# Nanobody recognition of the phosphocarrier protein HPr

The target is HPr from Fibrobacterota: MITKIFTVSNKLGIHARPAGMIVDITGQAKSDVSIVFEGSKANAKSILNVMMLAIPAGSEVKFEIDGDDEELVVQQLEKLFDDHFNEEPC

The starting binder is a 118-residue nanobody: EVQLVESGGGLVQPGGSLTLSCAASGSDGIFELMAWYRQAPGKKRELVAGISSGGETVYMDSVKGRFTISRDNAKNSVYLQMNSLRAEDTAVYYCAAMLPTDVGLWYWGQGTLVTVSS

Here is the predicted structure of the unmutated complex.
């Protein structure tokens, strides 16, 4: 299992478009993927679960990734967050 | 101006039931997402359940099978039926909602207290 913390650096936070980009990665993963924000933990393979976390810009979020492809999934998510979801940065 | 008003909180015995209601006003449209959060003393606020405008639902693991979220789009209202209540369900419960036209913006109610105690 890999645990990784990312910063949400796009101006609008985790709305439908970034949530969909996350699920495009996690939906192809063999690993179990959870996203944790404050007191809430959700299945990161479900766009509805991700959106319901109501994650604003500037937040730190934790991913827990457990499976055979966990290293690849972490790298893909890292690139996505580093690129600010191809949106205007904060 | 969007306002969310929760009601239905109170004192209930373990094993009991309670229904929370939240009425939303001040929007020109249907909320895409509506949810219930809760915050117990000394703990972080946590998602309890959520529902989309199309009726798709999510639940935190500890409430699955005990709580049911529902909504009435005509009334812009969301409900939480809480059954088999436990002491750990004691918290202030908050209604939250998101409009598709207000990207990234969640609206929050002031909360309603639920106390589960013998």
């Amino acid at each position: 299992m890999i645990t990784k913390i990312f910063t949400v650096s796009n101006k609008l936070g985790i709305h439908a478009r970034p949530a969909g980009m996350i699920v495009d990665i996690t939906g192809q993963a063999k690993s179990d993927v959870s996203i944790v924000f404050e007191g809430s933990k959700a299945n990161a393979k479900s766009i509805l679960n991700v959106m319901m976390l109501a994650i604003p810009a500037g937040s730190e979020v934790k991913f827990e990734i457990d499976g055979d492809d966990e290293e690849l999934v972490v790298q893909q998510l890292e690139k996505l967050f580093d690129d600010h979801f191809n949106e205007e940065p904060c | 101006e969007v306002q969310l008003v929760e009601s239905g909180g109170g004192l209930v015995q373990p094993g009991g039931s309670l229904t929370l209601s939240c009425a939303a006003s001040g929007s020109d449209g249907i909320f895409e997402l509506m949810a219930w959060y809760r915050q117990a003393p000394g703990k972080k606020r946590e998602l309890v359940a959520g529902i989309s405008s199309g009726g798709e639902t999510v639940y935190m693991d500890s409430v699955k099978g005990r709580f049911t979220i529902s909504r009435d789009n005509a009334k812009n209202s969301v409900y939480l039926q809480m059954n088999s209540l436990r002491a750990e369900d004691t918290a202030v419960y908050y209604c939250a909602a998101m409009l598709p036209t207000d990207v990234g913006l969640w609206y929050w109610g002031q909360g309603t207290l639920v106390t589960v105690s013998s």

The site centres on a helical stretch of HPr that presents the hydrophobic side chains of Leu48, Met51 and Met52. Binder residues Leu33, Leu47, Val58 and Trp106 gather around target Met52, whose backbone forms a hydrogen bond with binder Tyr37. The nanobody framework also meets target Glu38, Gly39 and Ser40, while CDR3, the third complementarity-determining loop, reaches target His15.

Residues are numbered sequentially along each chain, without an antibody numbering scheme. All structures and binding changes are computed predictions, not measurements. Each variant is made from and compared with the baseline, the best design so far.

## CDR2 and the CDR3 loop

For this binder, Ile51Leu/Thr57Tyr is predicted to hinder binding. Before and after substitution, position 51 only grazes target Met52 and position 57 only grazes target Leu48. Binder Glu56, however, loses its packing against that leucine, suggesting a shift in CDR2. The starting design remains the baseline.

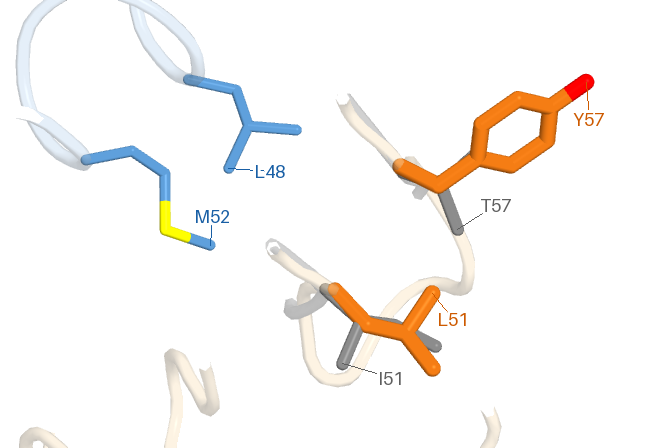
Ile51Leu/Thr57Tyr beside target Leu48 and Met52, with old side chains in gray, new ones in orange and target residues in blue. The close-ups each come from a single predicted structure, whose polar contacts are dashed; the text counts only contacts that most of the models share.

The complex bearing Pro100Asp/Val103Thr is modelled as tighter than the baseline. Position 100 makes no lasting contact either way, and Thr103 touches target His15 less than valine does. The gains lie nearby: binder Met98 and Thr101 now rest against target Met51, and Thr101 forms a backbone-to-backbone hydrogen bond with target Ala16. The pair may let CDR3 settle differently, and both substitutions are kept.

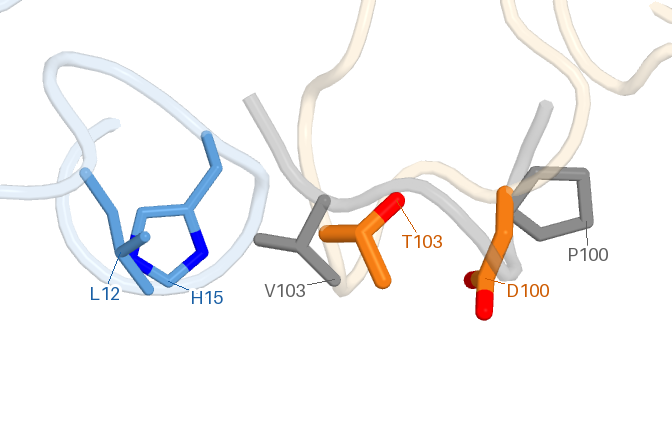
Pro100Asp/Val103Thr with target Leu12 and His15.

The predicted outcome for Val58Tyr/Thr103Ser/Gly104Pro is a large loss. In the baseline, Val58 lies against target Leu48, Asn49 and Met52, while the other two residues skim target His15. The variant cannot be placed reliably, so crowding by tyrosine and backbone strain from proline are only possible explanations.

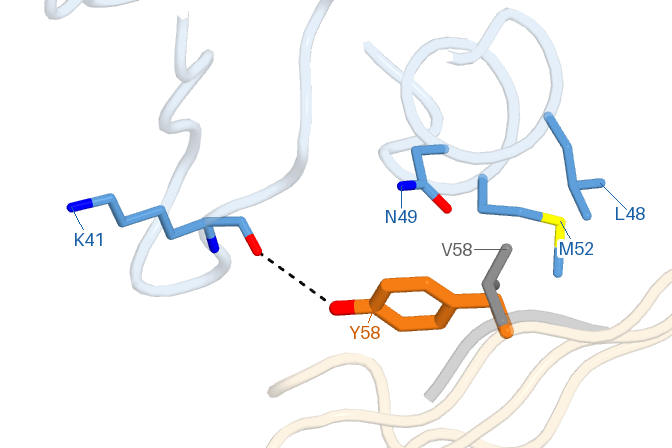
Val58Tyr with target Lys41, Leu48, Asn49 and Met52.

In the model, Gly50Leu/Thr103Arg leaves the binder far worse at binding HPr. Gly50 originally brushes target Met52, and Thr103 brushes target His15. Both replacements are much larger and may not fit, though no dependable structure emerges to show this.

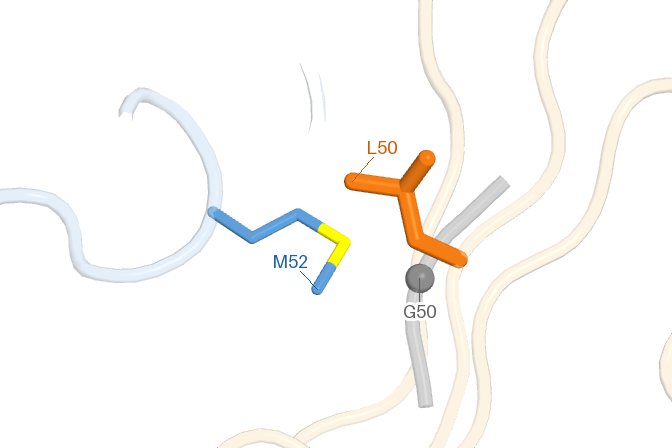
Gly50Leu beside target Met52.

With Ser52Pro/Val58Leu, predicted binding deteriorates. Pro52 meets target Leu48 and Met52 more fully than serine does, while Leu58 keeps target Met52 but trades Leu48 and Asn49 for Ala42. Binder Leu33 gains target Leu48, and binder Lys44 forms a salt bridge with target Glu38. However, the backbone hydrogen bond from binder Leu47 to target Ser40 disappears, along with packing by binder Glu46 and Glu56. These losses may outweigh the gains.

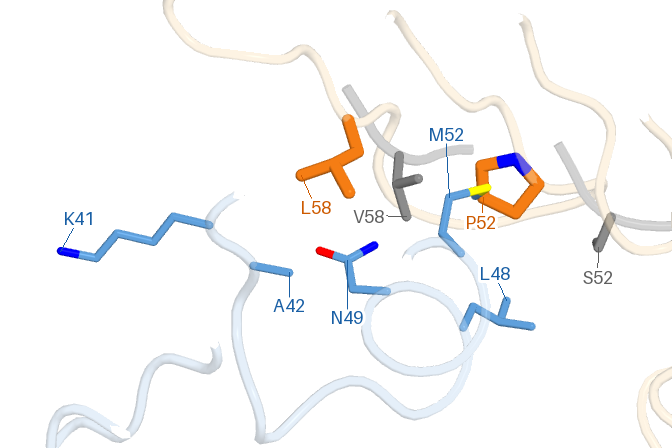
Ser52Pro/Val58Leu with target Ala42, Leu48, Asn49 and Met52.

## Around the target's methionines

Once Leu33His/Ile51Trp/Ser52Lys is introduced, the nanobody is expected to bind much more weakly. Baseline Leu33 covers target Met51 and Met52, and the other two residues sit at the fringe of the same patch. No trustworthy complex is obtained. Polar or charged groups plausibly suit this greasy surface poorly, and tryptophan adds considerable bulk.

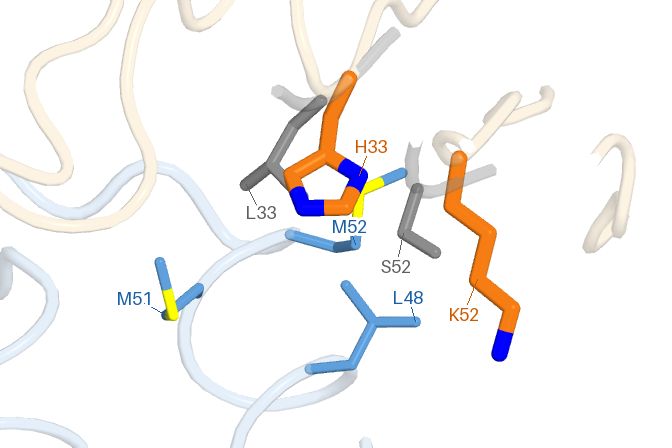
Leu33His and Ser52Lys with target Leu48, Met51 and Met52.

Met98Leu/Thr101Trp/Trp106Val greatly hinders predicted binding. It alters both CDR3 residues that lean on target Met51 and removes the broad ring lying against target Met52 and Ala54. Valine probably cannot cover the same area, but the new arrangement is uncertain and no single substitution can be blamed.

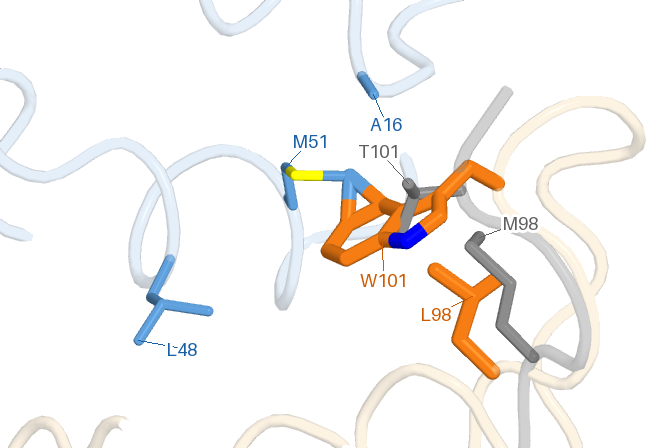
Met98Leu and Thr101Trp with target Ala16, Leu48 and Met51.

## The target loops and the edge of the helix

The complex carrying Glu32Asn/Thr101Leu/Gly104Asn is computed to be tighter than the baseline. Where glycine only skims target His15, Asn104 packs against it and hydrogen-bonds to the backbones of target Leu12 and Ile55. An amide can both donate and accept hydrogen bonds, which may suit it to bridging these loops. Leu101 preserves threonine's contacts, position 32 still has no stable partner, and binder Met98 loosens from target Met51. All three substitutions are carried forward.

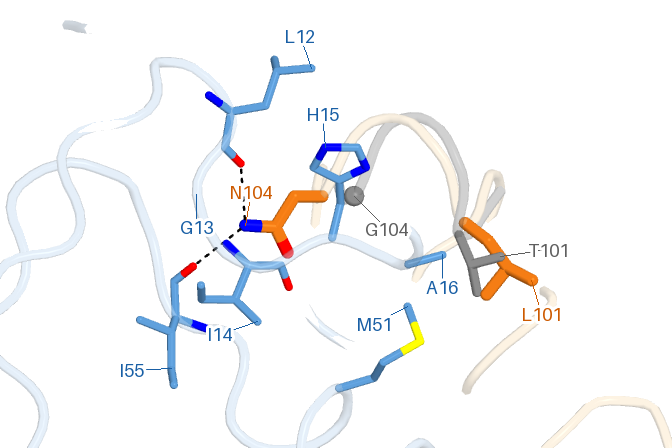
Thr101Leu and Gly104Asn with target Leu12, His15, Ala16, Met51 and Ile55.

Against this new baseline, the modelled outcome for Ile51Phe/Asp102Tyr/Trp106Val is a heavy loss. Aromatic rings replace Ile51, in slight contact with target Met52, and Asp102, in slight contact with target Leu12 and His15. The binding geometry is unresolved. Removal of Trp106 again accompanies a steep decline, which suggests, without proving, that its ring matters.

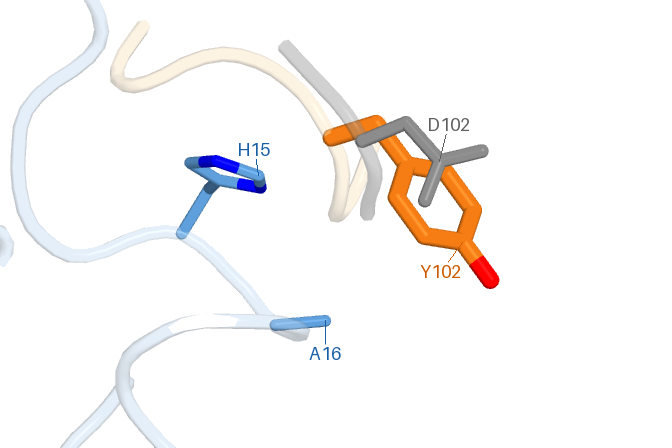
Asp102Tyr beside target His15 and Ala16.

In the model, Ala35Glu/Ile51Pro/Thr57Arg leaves the nanobody much worse at binding. The original residues make only glancing contact with target Met52 or Leu48, and the variant finds no convincing placement. A carboxylate near the methionine could be costly to bury, and proline could distort the base of CDR2.

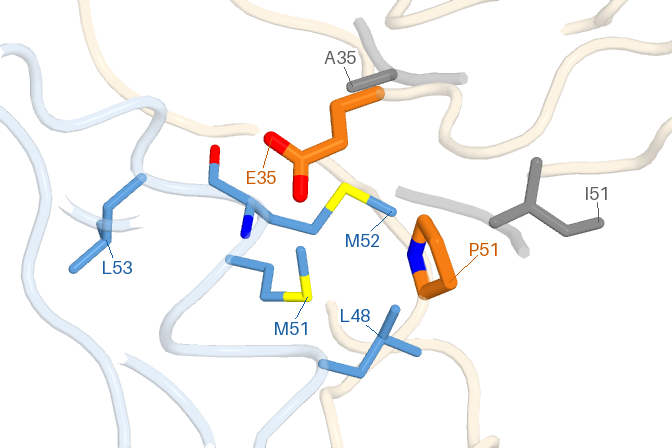
Ala35Glu and Ile51Pro laid onto the baseline's pose, with target Leu48, Met51, Met52 and Leu53.

With Ile51Val/Leu101Thr, predicted binding holds steady, and the baseline stays. Valine grazes target Met52 as isoleucine does. Threonine retains leucine's packing against target Met51 and its hydrogen bond to target Ala16. That bond joins two backbones, which may explain why either side chain serves.

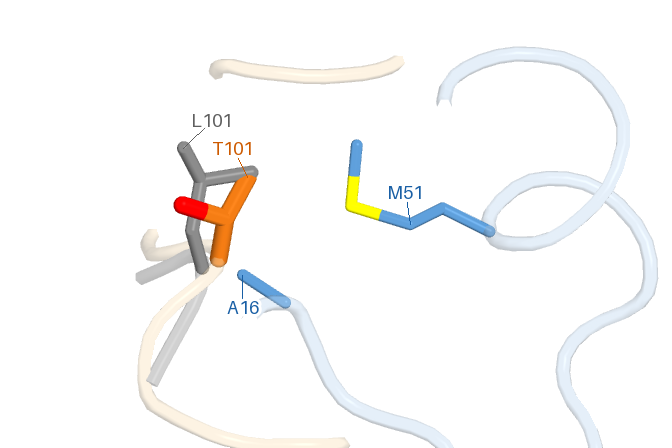
Leu101Thr with target Ala16 and Met51.

Once Ala35Asn/Asp102Gln/Asn104Phe is introduced, the binder is predicted to become far weaker. Asn35 adds packing and a hydrogen bond at target Met52, Gln102 stays peripheral, and Phe104 spreads across target residues 13–15 and 54–56. Yet the Asn104 hydrogen bonds vanish, as do those from binder Tyr37 to the backbone of target Leu53 and from binder Leu101 to target Ala16. Broader contact apparently fails to replace well-placed polar bonds.

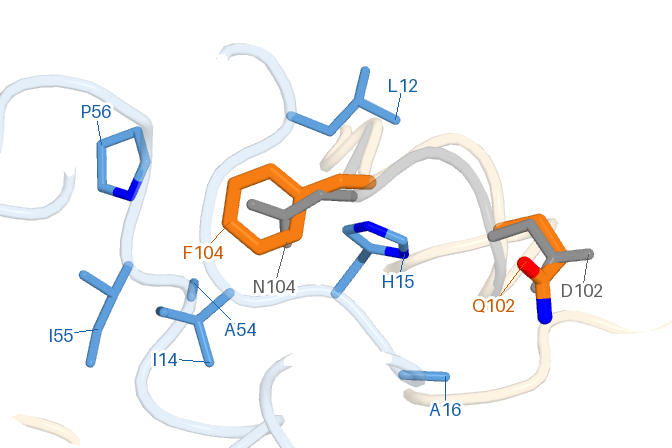
Asp102Gln and Asn104Phe with target Leu12, His15, Ala16, Ile55 and neighbours.

Ser52Ile/Thr57Leu/Val58Phe sharply hinders modelled binding. Ile52 gains packing against target Leu48, but Leu57 loses touch with HPr, and Phe58 gives up target Leu48 and Met52, keeping only Asn49. Binder Tyr37 again loses its bond to target Leu53. The larger side chains may keep CDR2 from seating closely, despite their hydrophobicity.

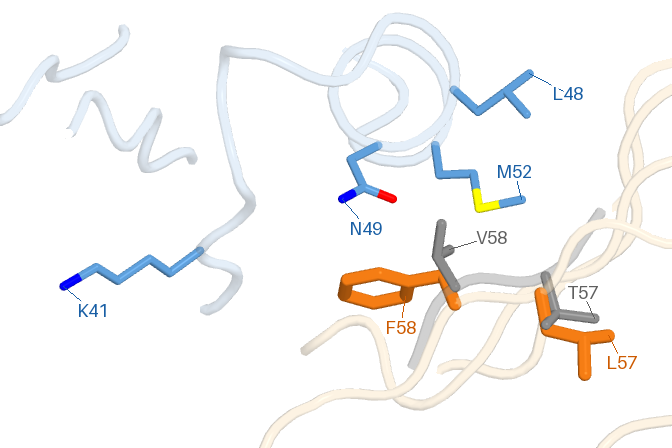
Thr57Leu and Val58Phe with target Lys41, Leu48, Asn49 and Met52.

The complex bearing Ala35Leu/Asp102Asn is expected to be far looser than the baseline. Previously faint contacts become closer: Leu35 presses on target Met52, and Asn102 makes a backbone hydrogen bond to target His15. Binder Arg45 also gains a salt bridge with target Glu38. The contacts do not explain this loss.

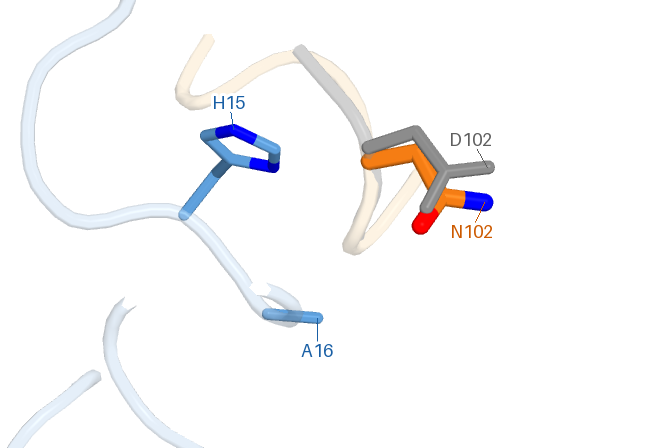
Asp102Asn with target His15 and Ala16.

## CDR3 and neighbouring CDR1

The computed outcome for Met98Leu/Leu105Asp is a gain, and the pair joins the baseline. Position 98 lightly touches target Met51 with either side chain, and position 105 has no steady partner before or after. The contacts offer no explanation, although an effect on the shape or charge of CDR3 is possible.

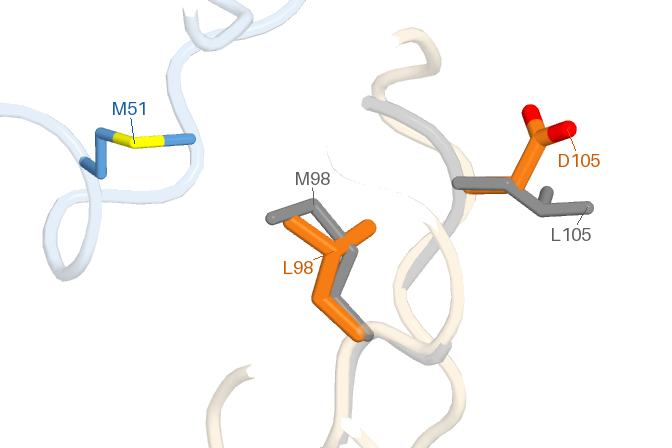
Met98Leu/Leu105Asp with target Met51.

In the model, Gly29Leu/Leu101Ile/Thr103Val leaves binding no better or worse and is not retained. Ile101 keeps leucine's contacts and adds packing against target Ala16, while Val103 loses a faint contact with target His15. Position 29 remains off the interface.

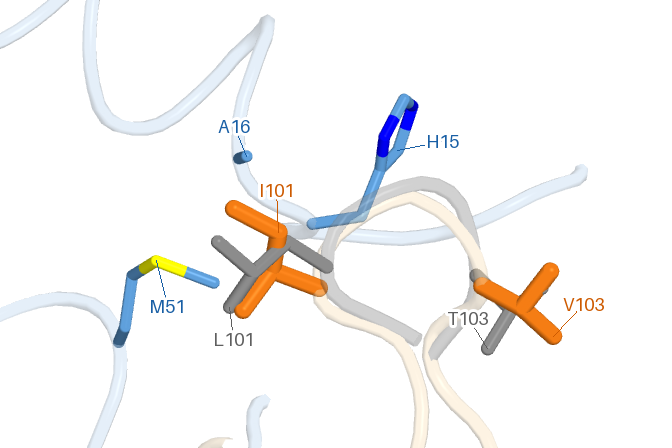
Leu101Ile and Thr103Val with target His15, Ala16 and Met51.

With Leu33Ala/Gly50Leu/Leu101Tyr, predicted binding deteriorates severely. Alanine shortens a side chain that covers target Met51 and Met52, leucine adds bulk beside the latter, and tyrosine puts a ring near target Ala16. Lost packing and crowding are both plausible, but there is no reliable structure to distinguish them.

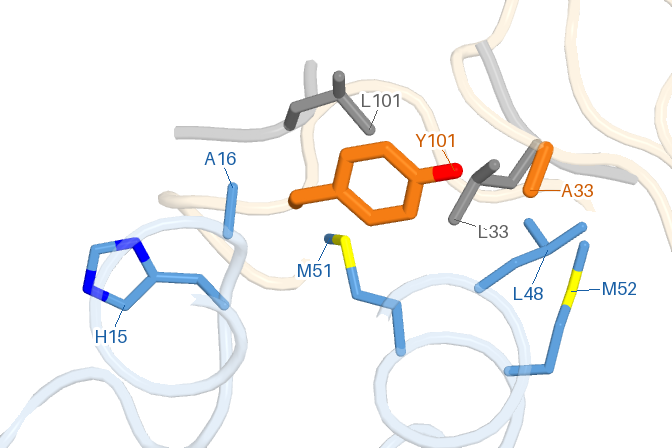
Leu33Ala and Leu101Tyr laid onto the baseline's pose, with target His15, Ala16, Leu48, Met51 and Met52.

Once Gly29Phe/Leu101Ile is introduced, the nanobody is predicted to bind neither more tightly nor more weakly. Phe29, like glycine, finds no lasting contact, and Ile101 again adds packing against target Ala16 without evident benefit. The baseline is unchanged.

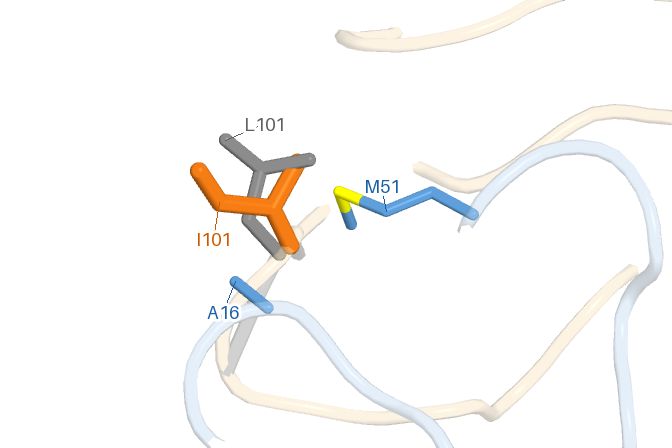
Leu101Ile with target Ala16 and Met51.

## The whole interface

The best design overall is: EVQLVESGGGLVQPGGSLTLSCAASGSDGIFNLMAWYRQAPGKKRELVAGISSGGETVYMDSVKGRFTISRDNAKNSVYLQMNSLRAEDTAVYYCAALLDLDTNDWYWGQGTLVTVSS

It carries Glu32Asn/Met98Leu/Pro100Asp/Thr101Leu/Val103Thr/Gly104Asn/Leu105Asp. Its interface is modelled with confidence, and its predicted binding is far better than that of the starting nanobody.

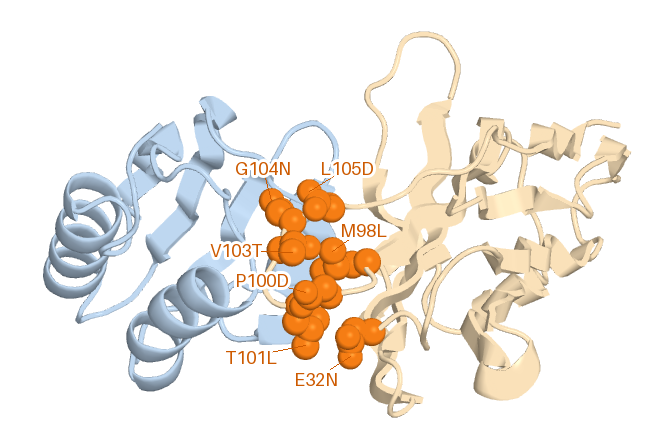
The final complex, with HPr in pale blue, the binder in pale orange and side chains that differ from the start as orange spheres.

The predictions favor a close hydrophobic fit around the target's Leu48, Met51 and Met52, supplied by binder Leu33, Leu47, a compact Val58 and the broad ring of Trp106. Hydrogen bonds frame this patch, from binder Tyr37 to the backbones of target Met52 and Leu53, and from the binder Leu47 backbone to target Ser40.

In CDR3, they favor backbone hydrogen bonds from positions 101 and 102 to target Ala16 and His15, respectively, and a small amide at 104 that reaches target Leu12 and Ile55. Position 101 accepts leucine, isoleucine or threonine. Aspartates at 100 and 105 accompany predicted gains without steady contacts, although neither is tested alone.

The predictions disfavor variants that enlarge binder Ala35, Gly50 or Val58, replace Leu33, Ser52, Thr57, Asp102 or Trp106, or place an aromatic ring at 101 or 104. These warnings all come from combined substitutions, so individual blame is uncertain. The favored binder keeps its fit around the methionines and adds hydrogen bonds to the target's backbone, without extra bulk at the centre of the site.